# Editing a minibinder against an Arcobacteraceae peptidase domain

The binder covers a patch of strands and loops on the target, a peptidase S24/S26A/S26B/S26C domain-containing protein from Arcobacteraceae. This surface mixes hydrophobic side chains with polar and acidic ones. All structures and binding effects described here are computed, not measured.

Target sequence: MKIGEKIKYILDEKNLKQIDLIRFLLGKEDIEGSERTRFSRYFSGIHEFPNEYIIKAAIFLKVDPKILLTDKKEIIDHNAQLYTKIVPIVGNSGCSVPCESYFKDWYDDTDETTVYSGDADMVYAIRAFGDSMEDYIYEGDICFFEVLKNNGLEDGEVVHYSFDFGSDNQDINGIKVYKKNPDGSIYLKPLNERYENIEIDKPEFLKASRLLHIQKEAKKF

Starting binder sequence: MDELFRELKALLAELERLKRAGENYSGVSDEIARVMQKYRRQGRSEEFYEQYREEYDRRMKNQ

A model of the two together, with the target as the first chain:
Amino acid sequence: MKIGEKIKYILDEKNLKQIDLIRFLLGKEDIEGSERTRFSRYFSGIHEFPNEYIIKAAIFLKVDPKILLTDKKEIIDHNAQLYTKIVPIVGNSGCSVPCESYFKDWYDDTDETTVYSGDADMVYAIRAFGDSMEDYIYEGDICFFEVLKNNGLEDGEVVHYSFDFGSDNQDINGIKVYKKNPDGSIYLKPLNERYENIEIDKPEFLKASRLLHIQKEAKKF
Amino acid sequence: MDELFRELKALLAELERLKRAGENYSGVSDEIARVMQKYRRQGRSEEFYEQYREEYDRRMKNQ
Repeated sequence: MKIGEKIKYILDEKNLKQIDLIRFLLGKEDIEGSERTRFSRYFSGIHEFPNEYIIKAAIFLKVDPKILLTDKKEIIDHNAQLYTKIVPIVGNSGCSVPCESYFKDWYDDTDETTVYSGDADMVYAIRAFGDSMEDYIYEGDICFFEVLKNNGLEDGEVVHYSFDFGSDNQDINGIKVYKKNPDGSIYLKPLNERYENIEIDKPEFLKASRLLHIQKEAKKF
Repeated sequence: MDELFRELKALLAELERLKRAGENYSGVSDEIARVMQKYRRQGRSEEFYEQYREEYDRRMKNQ
């Protein structure tokens, strides 16, 4: 089954309209007859579906892009599709904790994405760099985080954190263990003991998201 | 001379260079956090926040 035919099948399965996908892919409401005809040929498999649209199509359909690229019939696994979504990988160089508004339109500006399986709402991913969380998280691992609406962090949770000392200067960031002392004070703990703890004098400067899942990168030795 | 402030400025200059080049800066971020802890151990946490904010804004937000 060609990619366009898989997209058509998923549109029908989810009761979504081809015209709405076309509007999403082209970023406009008024679709010309020639454009509609061109895309109809993609959905029928007469022409190959353009590679440049595959990620955006998967976002619109709320499916793993791998489902579109595989020849297998996993597309029929209805429950797996309902609990997967595409999320951004936010930065290759370290990054601040995203705010809630980021999740409304991130797909217009991001180059890199991955698939999250679960039901958390505001989810993003980070490609881990460095060794401060060895031997738990290694460089290259894809780590999934949930932005919390309210404080819900517990002692011992792994977090993506950033400091904002005012005026959006958030470039002190990373992945650490969130630690809460009995007196309510907090610190951030690297699992690699070569690195120092980060004592938090002013919790109001700290933003943090909870780790949900780690996807290990395949490595050669 | 204030060795910690010199170290902080050098790290922020390197941070600026890496960000401008689109390169990974997580190692520099870790070093800045380490300098923050050195300020804290000297009882200078408020000074760190003000110096970091001022120097960061000068380098990163105003071209």

The binder has three helices and 63 residues, so any residue numbered above 63 belongs to the target. Each round edits the baseline, the best design so far, and is compared with it.

## Round 1

Q: Gln63, the binder's last residue, makes no lasting target contact. What does Q63R do?

A: The edit is predicted to be neutral and is not kept. Arg63 also stays clear of the target, so its charge presumably finds no partner.

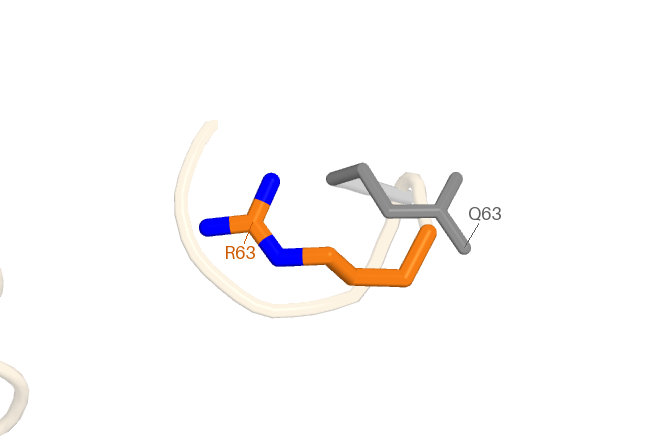
Q63R, with no target residue near enough to draw; close-ups show old side chains in gray, new ones in orange and target residues in blue. Each close-up shows one of several predicted models, with close polar atoms joined by dashes; some don't hold up in repeat predictions, and the text doesn't count them.

## Round 2

Q: The binder's loop residue Glu23 grazes Ser93, and Met36 in helix 2 rests against Phe163. How do E23Q and M36K fare together?

A: They are predicted to be harmless, with no gain, and the baseline stands. Gln23 drifts out of contact, while Lys36 trades Phe163 for a hydrogen bond to the Glu199 backbone, perhaps an even exchange.

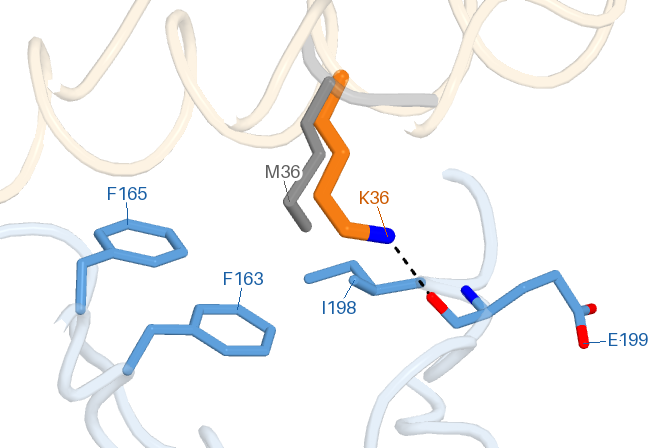
M36K with target residues Phe163, Phe165, Ile198 and Glu199.

## Round 3

Q: The binder's loop residue Tyr25 touches Ser93 and Asp171, hydrogen bonding to Asp171 and the Gly94 backbone. Met36 meets Phe163. What comes of Y25H with M36E?

A: The pair is predicted to be beneficial and enters the baseline. His25 lies against Gly94 and Asp171 and bonds to the Asp171 backbone. Glu36 reaches Phe165 but sits near the like-charged Asp201. The smaller ring may suit the target's loops better, though neither edit is tested alone.

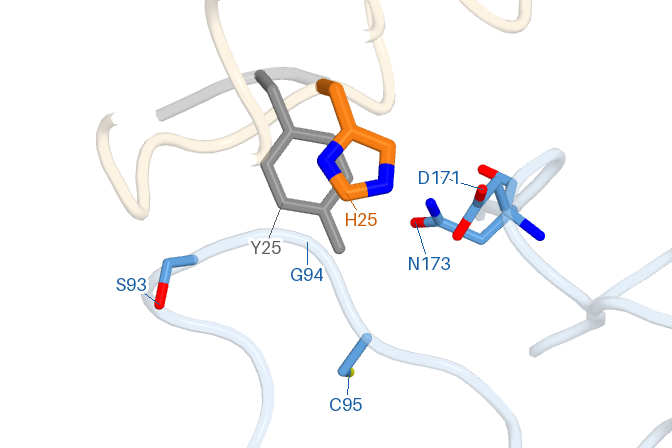
Y25H with target residues Ser93, Gly94, Asp171 and Asn173.

## Round 4

Q: In helix 2, Ala33 touches Ile198, and Glu36 lies against Phe165, close to Asp201. What follows from A33N and E36R?

A: The combination is computed to be favorable, and both edits carry forward. Asn33 keeps Ile198 and adds a hydrogen bond to Tyr161. Arg36 keeps Phe165, bonds to the Glu199 backbone and forms a salt bridge with Asp201. Either the added bonds or the switch from repulsion to attraction could explain the gain.

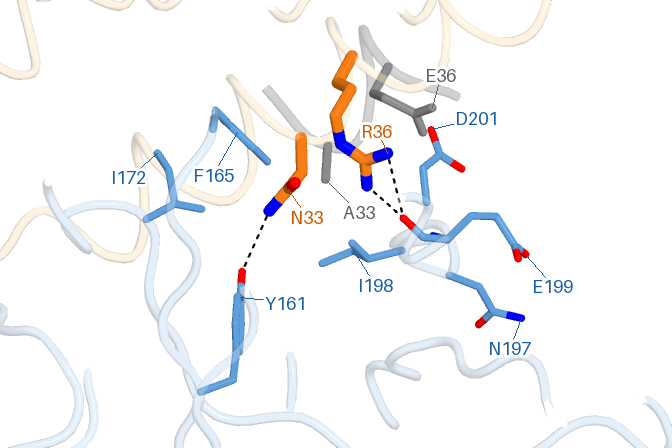
E36R and A33N with target residues Tyr161, Phe165, Ile198, Glu199 and Asp201.

## Round 5

Q: Tyr49 in helix 3 leans on Phe165 and Lys202. What is the effect of Y49V?

A: This edit is predicted to be deleterious and is dropped. Val49 only brushes Phe165 and loses Lys202, probably because it is too short to cover what the ring did.

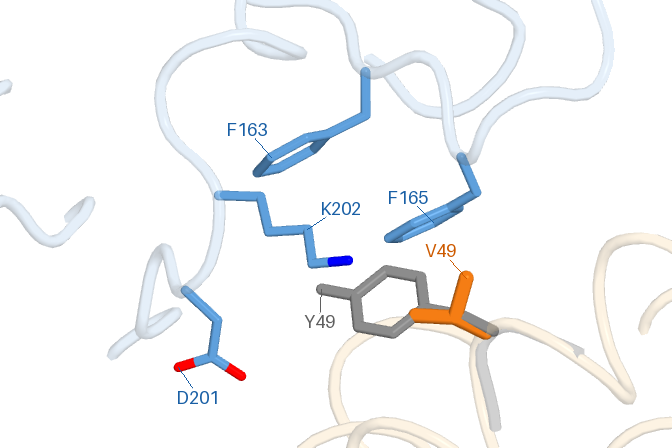
Y49V with target residues Phe165, Asp201 and Lys202.

## Round 6

Q: The binder's Ile32 contacts Phe165 and Ile172. Arg36 touches Phe165 and bonds to Asp201 and the Glu199 backbone. How does the design respond to I32L and R36Y?

A: The change is predicted to be harmful, so the baseline holds. Leu32 retains only Ile172. Tyr36 stays on Phe165 and hydrogen bonds to Asp201, without the salt bridge. Looser packing at 32 or a poorly placed hydroxyl at 36 may be responsible.

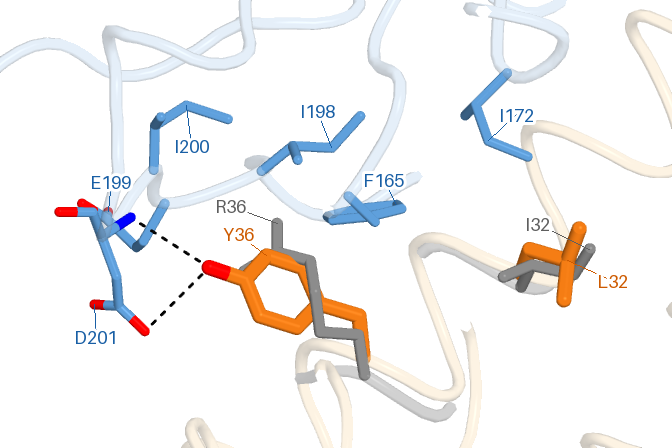
R36Y and I32L with target residues Phe165, Ile172, Glu199 and Asp201.

## Round 7

Q: Along helix 2, Ser26 touches Asn173 and Arg40 lies against Glu199. What happens with S26G and R40H?

A: Together they are computed to be unfavorable, and neither stays. Gly26 scarcely reaches Asn173, and His40 only skims Glu199 and Asp201. Glycine tends to weaken helices, and histidine offers less reach and charge beside these acids, so either could contribute.

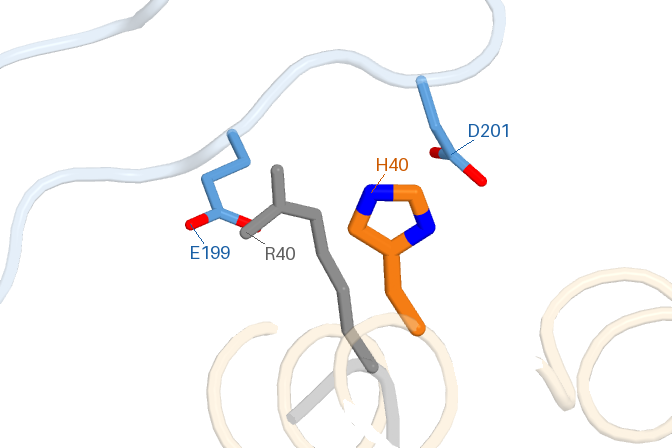
R40H with target residues Glu199 and Asp201.

## Round 8

Q: Asn24, in the loop before helix 2, rests on Phe129. How does N24P turn out?

A: Proline is predicted to be tolerated, but without advantage, and is not adopted. It rests on Phe129 too, suggesting that this contact does not need an amide.

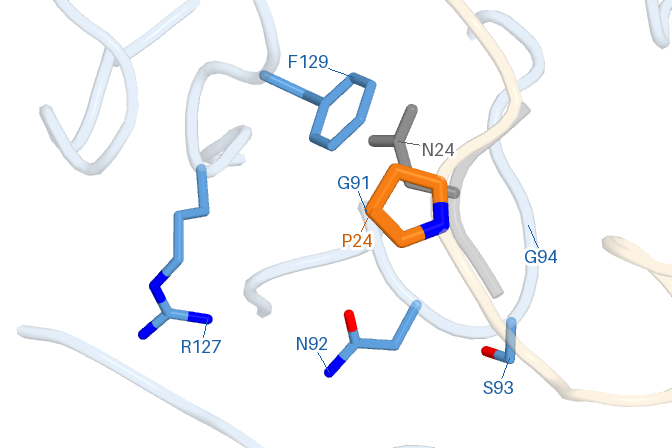
N24P with target residues Asn92, Ser93 and Phe129.

## Round 9

Q: The binder's Tyr49 contacts Phe165 and Lys202. What does Y49F, which removes its hydroxyl, do?

A: The predicted effect is neutral, and tyrosine remains. Phe49 keeps both contacts and also touches Asp201. Alongside the valine result, this suggests that the ring matters more than the hydroxyl.

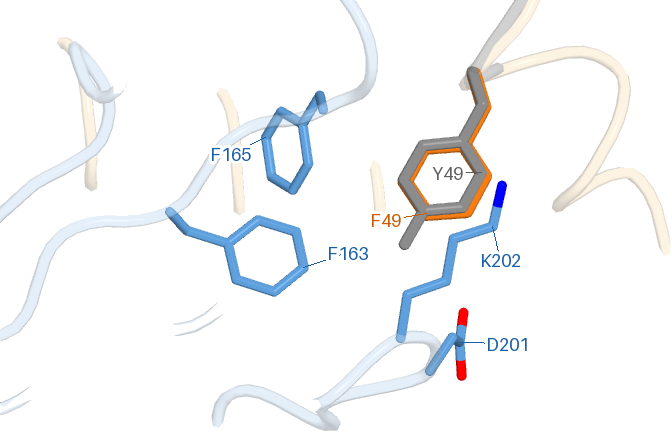
Y49F with target residues Phe165, Asp201 and Lys202.

## Round 10

Q: The binder's Arg36 touches Phe165, bonds to the Glu199 backbone and pairs with Asp201. What is the result of R36F?

A: Phenylalanine is predicted to be advantageous and joins the baseline. Phe36 sits against Phe165 and Asp201, while the binder's Tyr49 gains contact with Phe205. Aromatic packing apparently outweighs the lost polar bonds, perhaps because an exposed salt bridge competes with water.

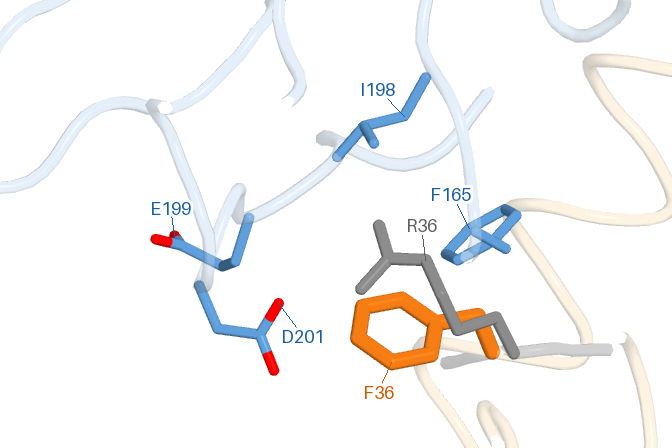
R36F with target residues Phe165, Glu199 and Asp201.

## Round 11

Q: Leu15 in helix 1 just reaches Asp171, and Ser26 touches Asn173. Where do L15V and S26E lead?

A: They are predicted to be severely damaging and are discarded. Val15 loses contact, while Glu26 meets Gly174 and bonds to the Ile175 backbone. The binder's His25 and Ser29 both lose their bonds to the Asp171 backbone, suggesting that this end of the interface is displaced.

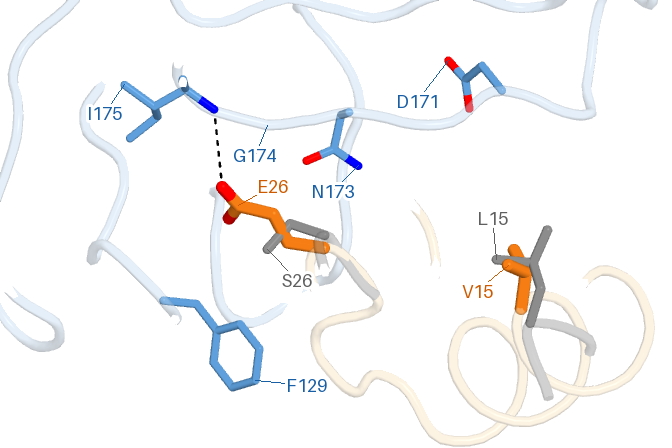
S26E and L15V with target residues Asp171, Asn173, Gly174 and Ile175.

## Round 12

Q: The binder's Asn24 now bonds to Asn92 and touches Phe129. Ser29 contacts Ile172 and bonds to the backbone of Asp171 and Asn173. What about N24G with S29R?

A: The pair is computed to be highly unfavorable and is rejected. The binder can no longer be placed reliably, so its new contacts are unknown. Arginine may be too bulky where serine fits against the backbone, though glycine could also loosen the loop.

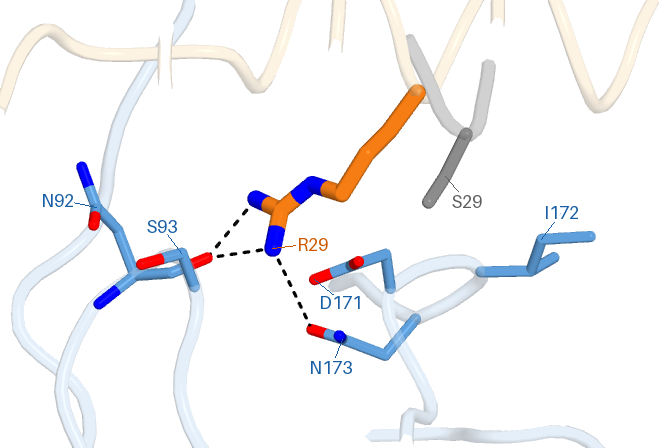
S29R with target residues Asp171, Ile172 and Asn173.

## Round 13

Q: Asn24 touches Asn92 and Phe129, bonding to the former, and Asp57 in helix 3 grazes Ser167. How do N24K and D57F perform?

A: These edits are predicted to be harmful and are set aside. Lys24 keeps both neighbors but not the hydrogen bond, and Phe57 finds no stable partner. His25 also loses its Asp171 backbone bond, so a disturbed binder loop is one possible cause.

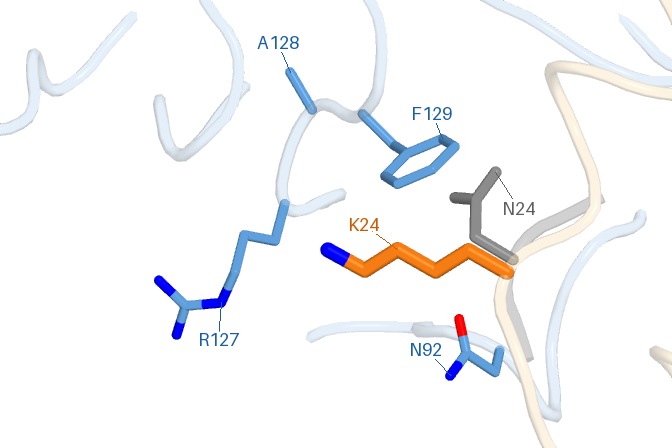
N24K with target residues Asn92, Arg127 and Phe129.

## Round 14

Q: The binder's His25 bonds to the Asp171 backbone, and Phe36 lies against Phe165 and Asp201. What do H25Y and F36Y bring?

A: The two tyrosines are predicted to be deleterious, leaving the baseline unchanged. Tyr25 bonds to the Asn92 backbone instead, and the binder's Ser29 loses its Asp171 bond. Tyr36 contacts Phe163 and Phe165 and bonds to the Asp201 backbone. These gains may not repay the weaker hold on Asp171, but the edits cannot be separated.

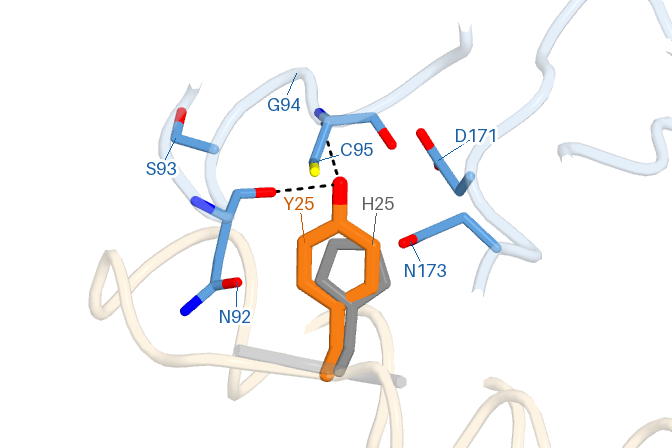
H25Y with target residues Asn92, Gly94, Asp171 and Asn173.

## Round 15

Q: Tyr52 in helix 3 spans Phe165 and Ile172. What does Y52H do?

A: This single edit is predicted to be strongly deleterious, and Tyr52 stays. His52 keeps Phe165 but exchanges Ile172 for Gln170, and contacts around Asp171 rearrange. The smaller, more polar ring probably covers this hydrophobic patch poorly.

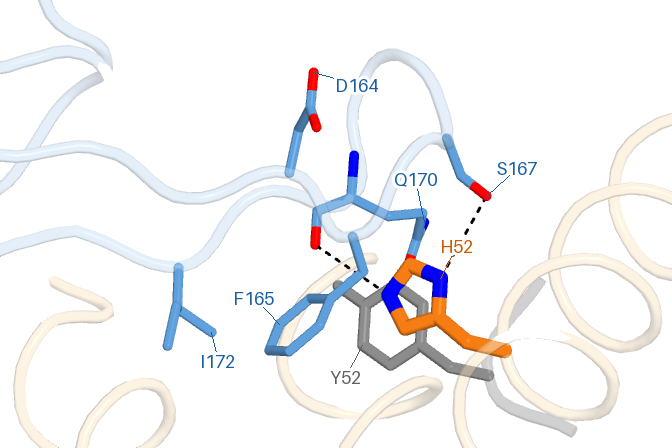
Y52H with target residues Phe165, Gln170 and Ile172.

## Round 16

Q: In helix 2, Phe36 contacts Phe165 and Asp201, and Arg40 touches Glu199. How do F36Q and R40Y fare?

A: The result is computed to be unfavorable, and both are dropped. Gln36 retains only Phe165, while Tyr40 lies against Glu199 and Asp201. The cost may come from losing the ring at 36, the positive charge at 40, or both.

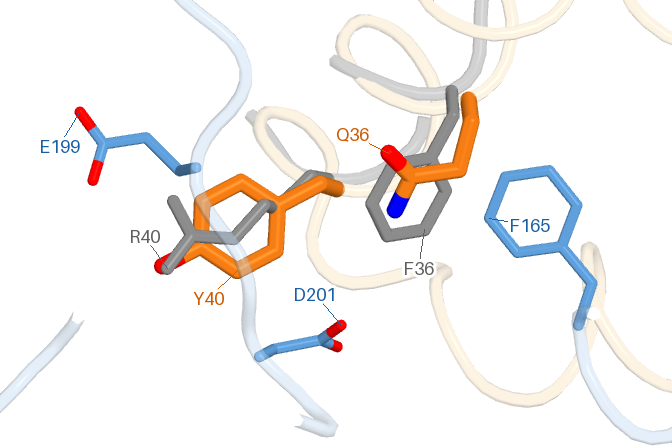
F36Q and R40Y with target residues Phe165, Glu199 and Asp201.

## Round 17

Q: The binder's Asp30 forms a salt bridge with Lys176. Tyr56 touches Ser167 and hydrogen bonds to Asn169 and Asp171. What follows from D30E and Y56F?

A: They are predicted to be damaging and are not retained. Glu30 preserves the bridge, bonds to Ser132 and touches Tyr195. Phe56 stays beside Ser167 and Asn169 but loses both hydrogen bonds, making the missing hydroxyl the likelier cause.

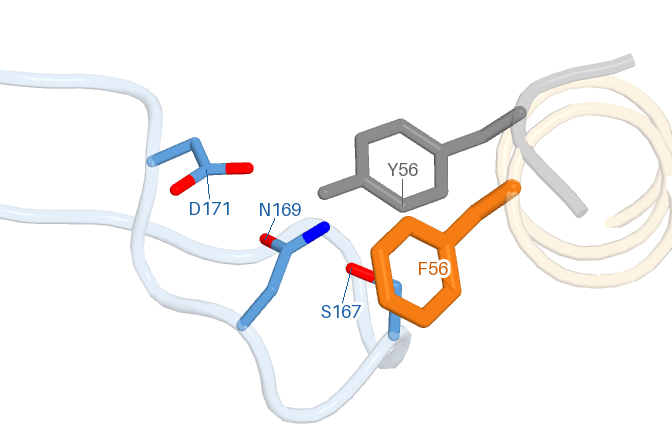
Y56F with target residues Ser167, Asn169 and Asp171.

## Round 18

Q: The binder's Phe36 rests on Phe165 and Asp201, while Tyr56 touches Ser167 and bonds to Asn169 and Asp171. What comes of F36L with Y56F?

A: This pairing is predicted to be very harmful, and the baseline stands. Leu36 makes no lasting contact, and Phe56 touches Asn169 and Gln170 without hydrogen bonding. The loss exceeds that of round 17, hinting that the ring at 36 matters, although D30E clouds the comparison.

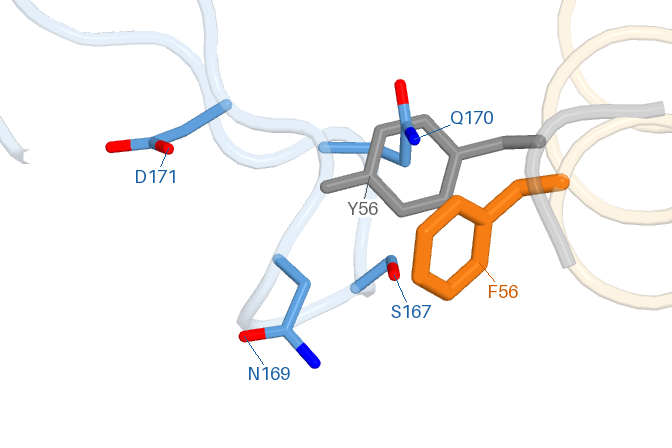
Y56F with target residues Ser167, Asn169, Gln170 and Asp171.

## The final design

The best design comes from round 10 and differs from the start by Y25H, A33N and M36F. It is predicted to bind far better than the starting binder, with a confidently modelled interface.

Final binder sequence: MDELFRELKALLAELERLKRAGENHSGVSDEINRVFQKYRRQGRSEEFYEQYREEYDRRMKNQ

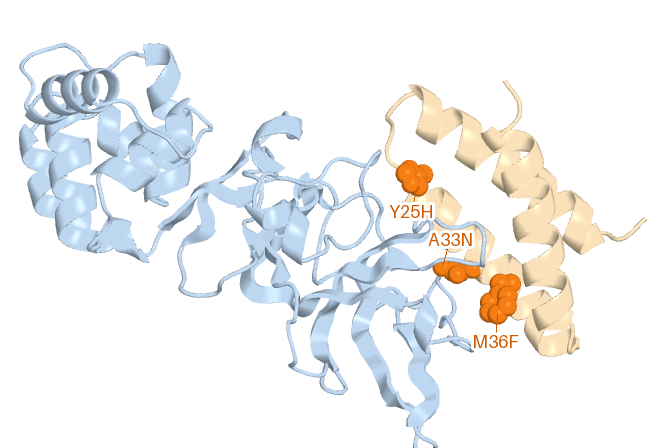
The final complex, with the target in pale blue, the binder in pale orange and side chains that differ from the start as orange spheres.

## What this target wants

The predictions favor aromatic rings around the target's Phe165: phenylalanine at binder position 36, tyrosine or phenylalanine at 49, and tyrosine at 52, which also covers Ile172. Single edits support all three, and they warn against valine at 49 and histidine at 52.

Around the target's Asp171, the predictions favor well-placed hydrogen bonds from the binder's His25, Ser29 and Tyr56. Along helix 2, the best model also has Ser26 against Asn173, Ile32 against Ile172, Asn33 bonded to Tyr161 and Arg40 beside Glu199. Evidence for these positions comes from paired edits and is less certain.

Changes to avoid include bulk at 26 or 29, loss of the hydroxyl at 56, and anything that disturbs the bonds to the Asp171 backbone. New polar contacts elsewhere do not reliably make up for those losses in the predictions.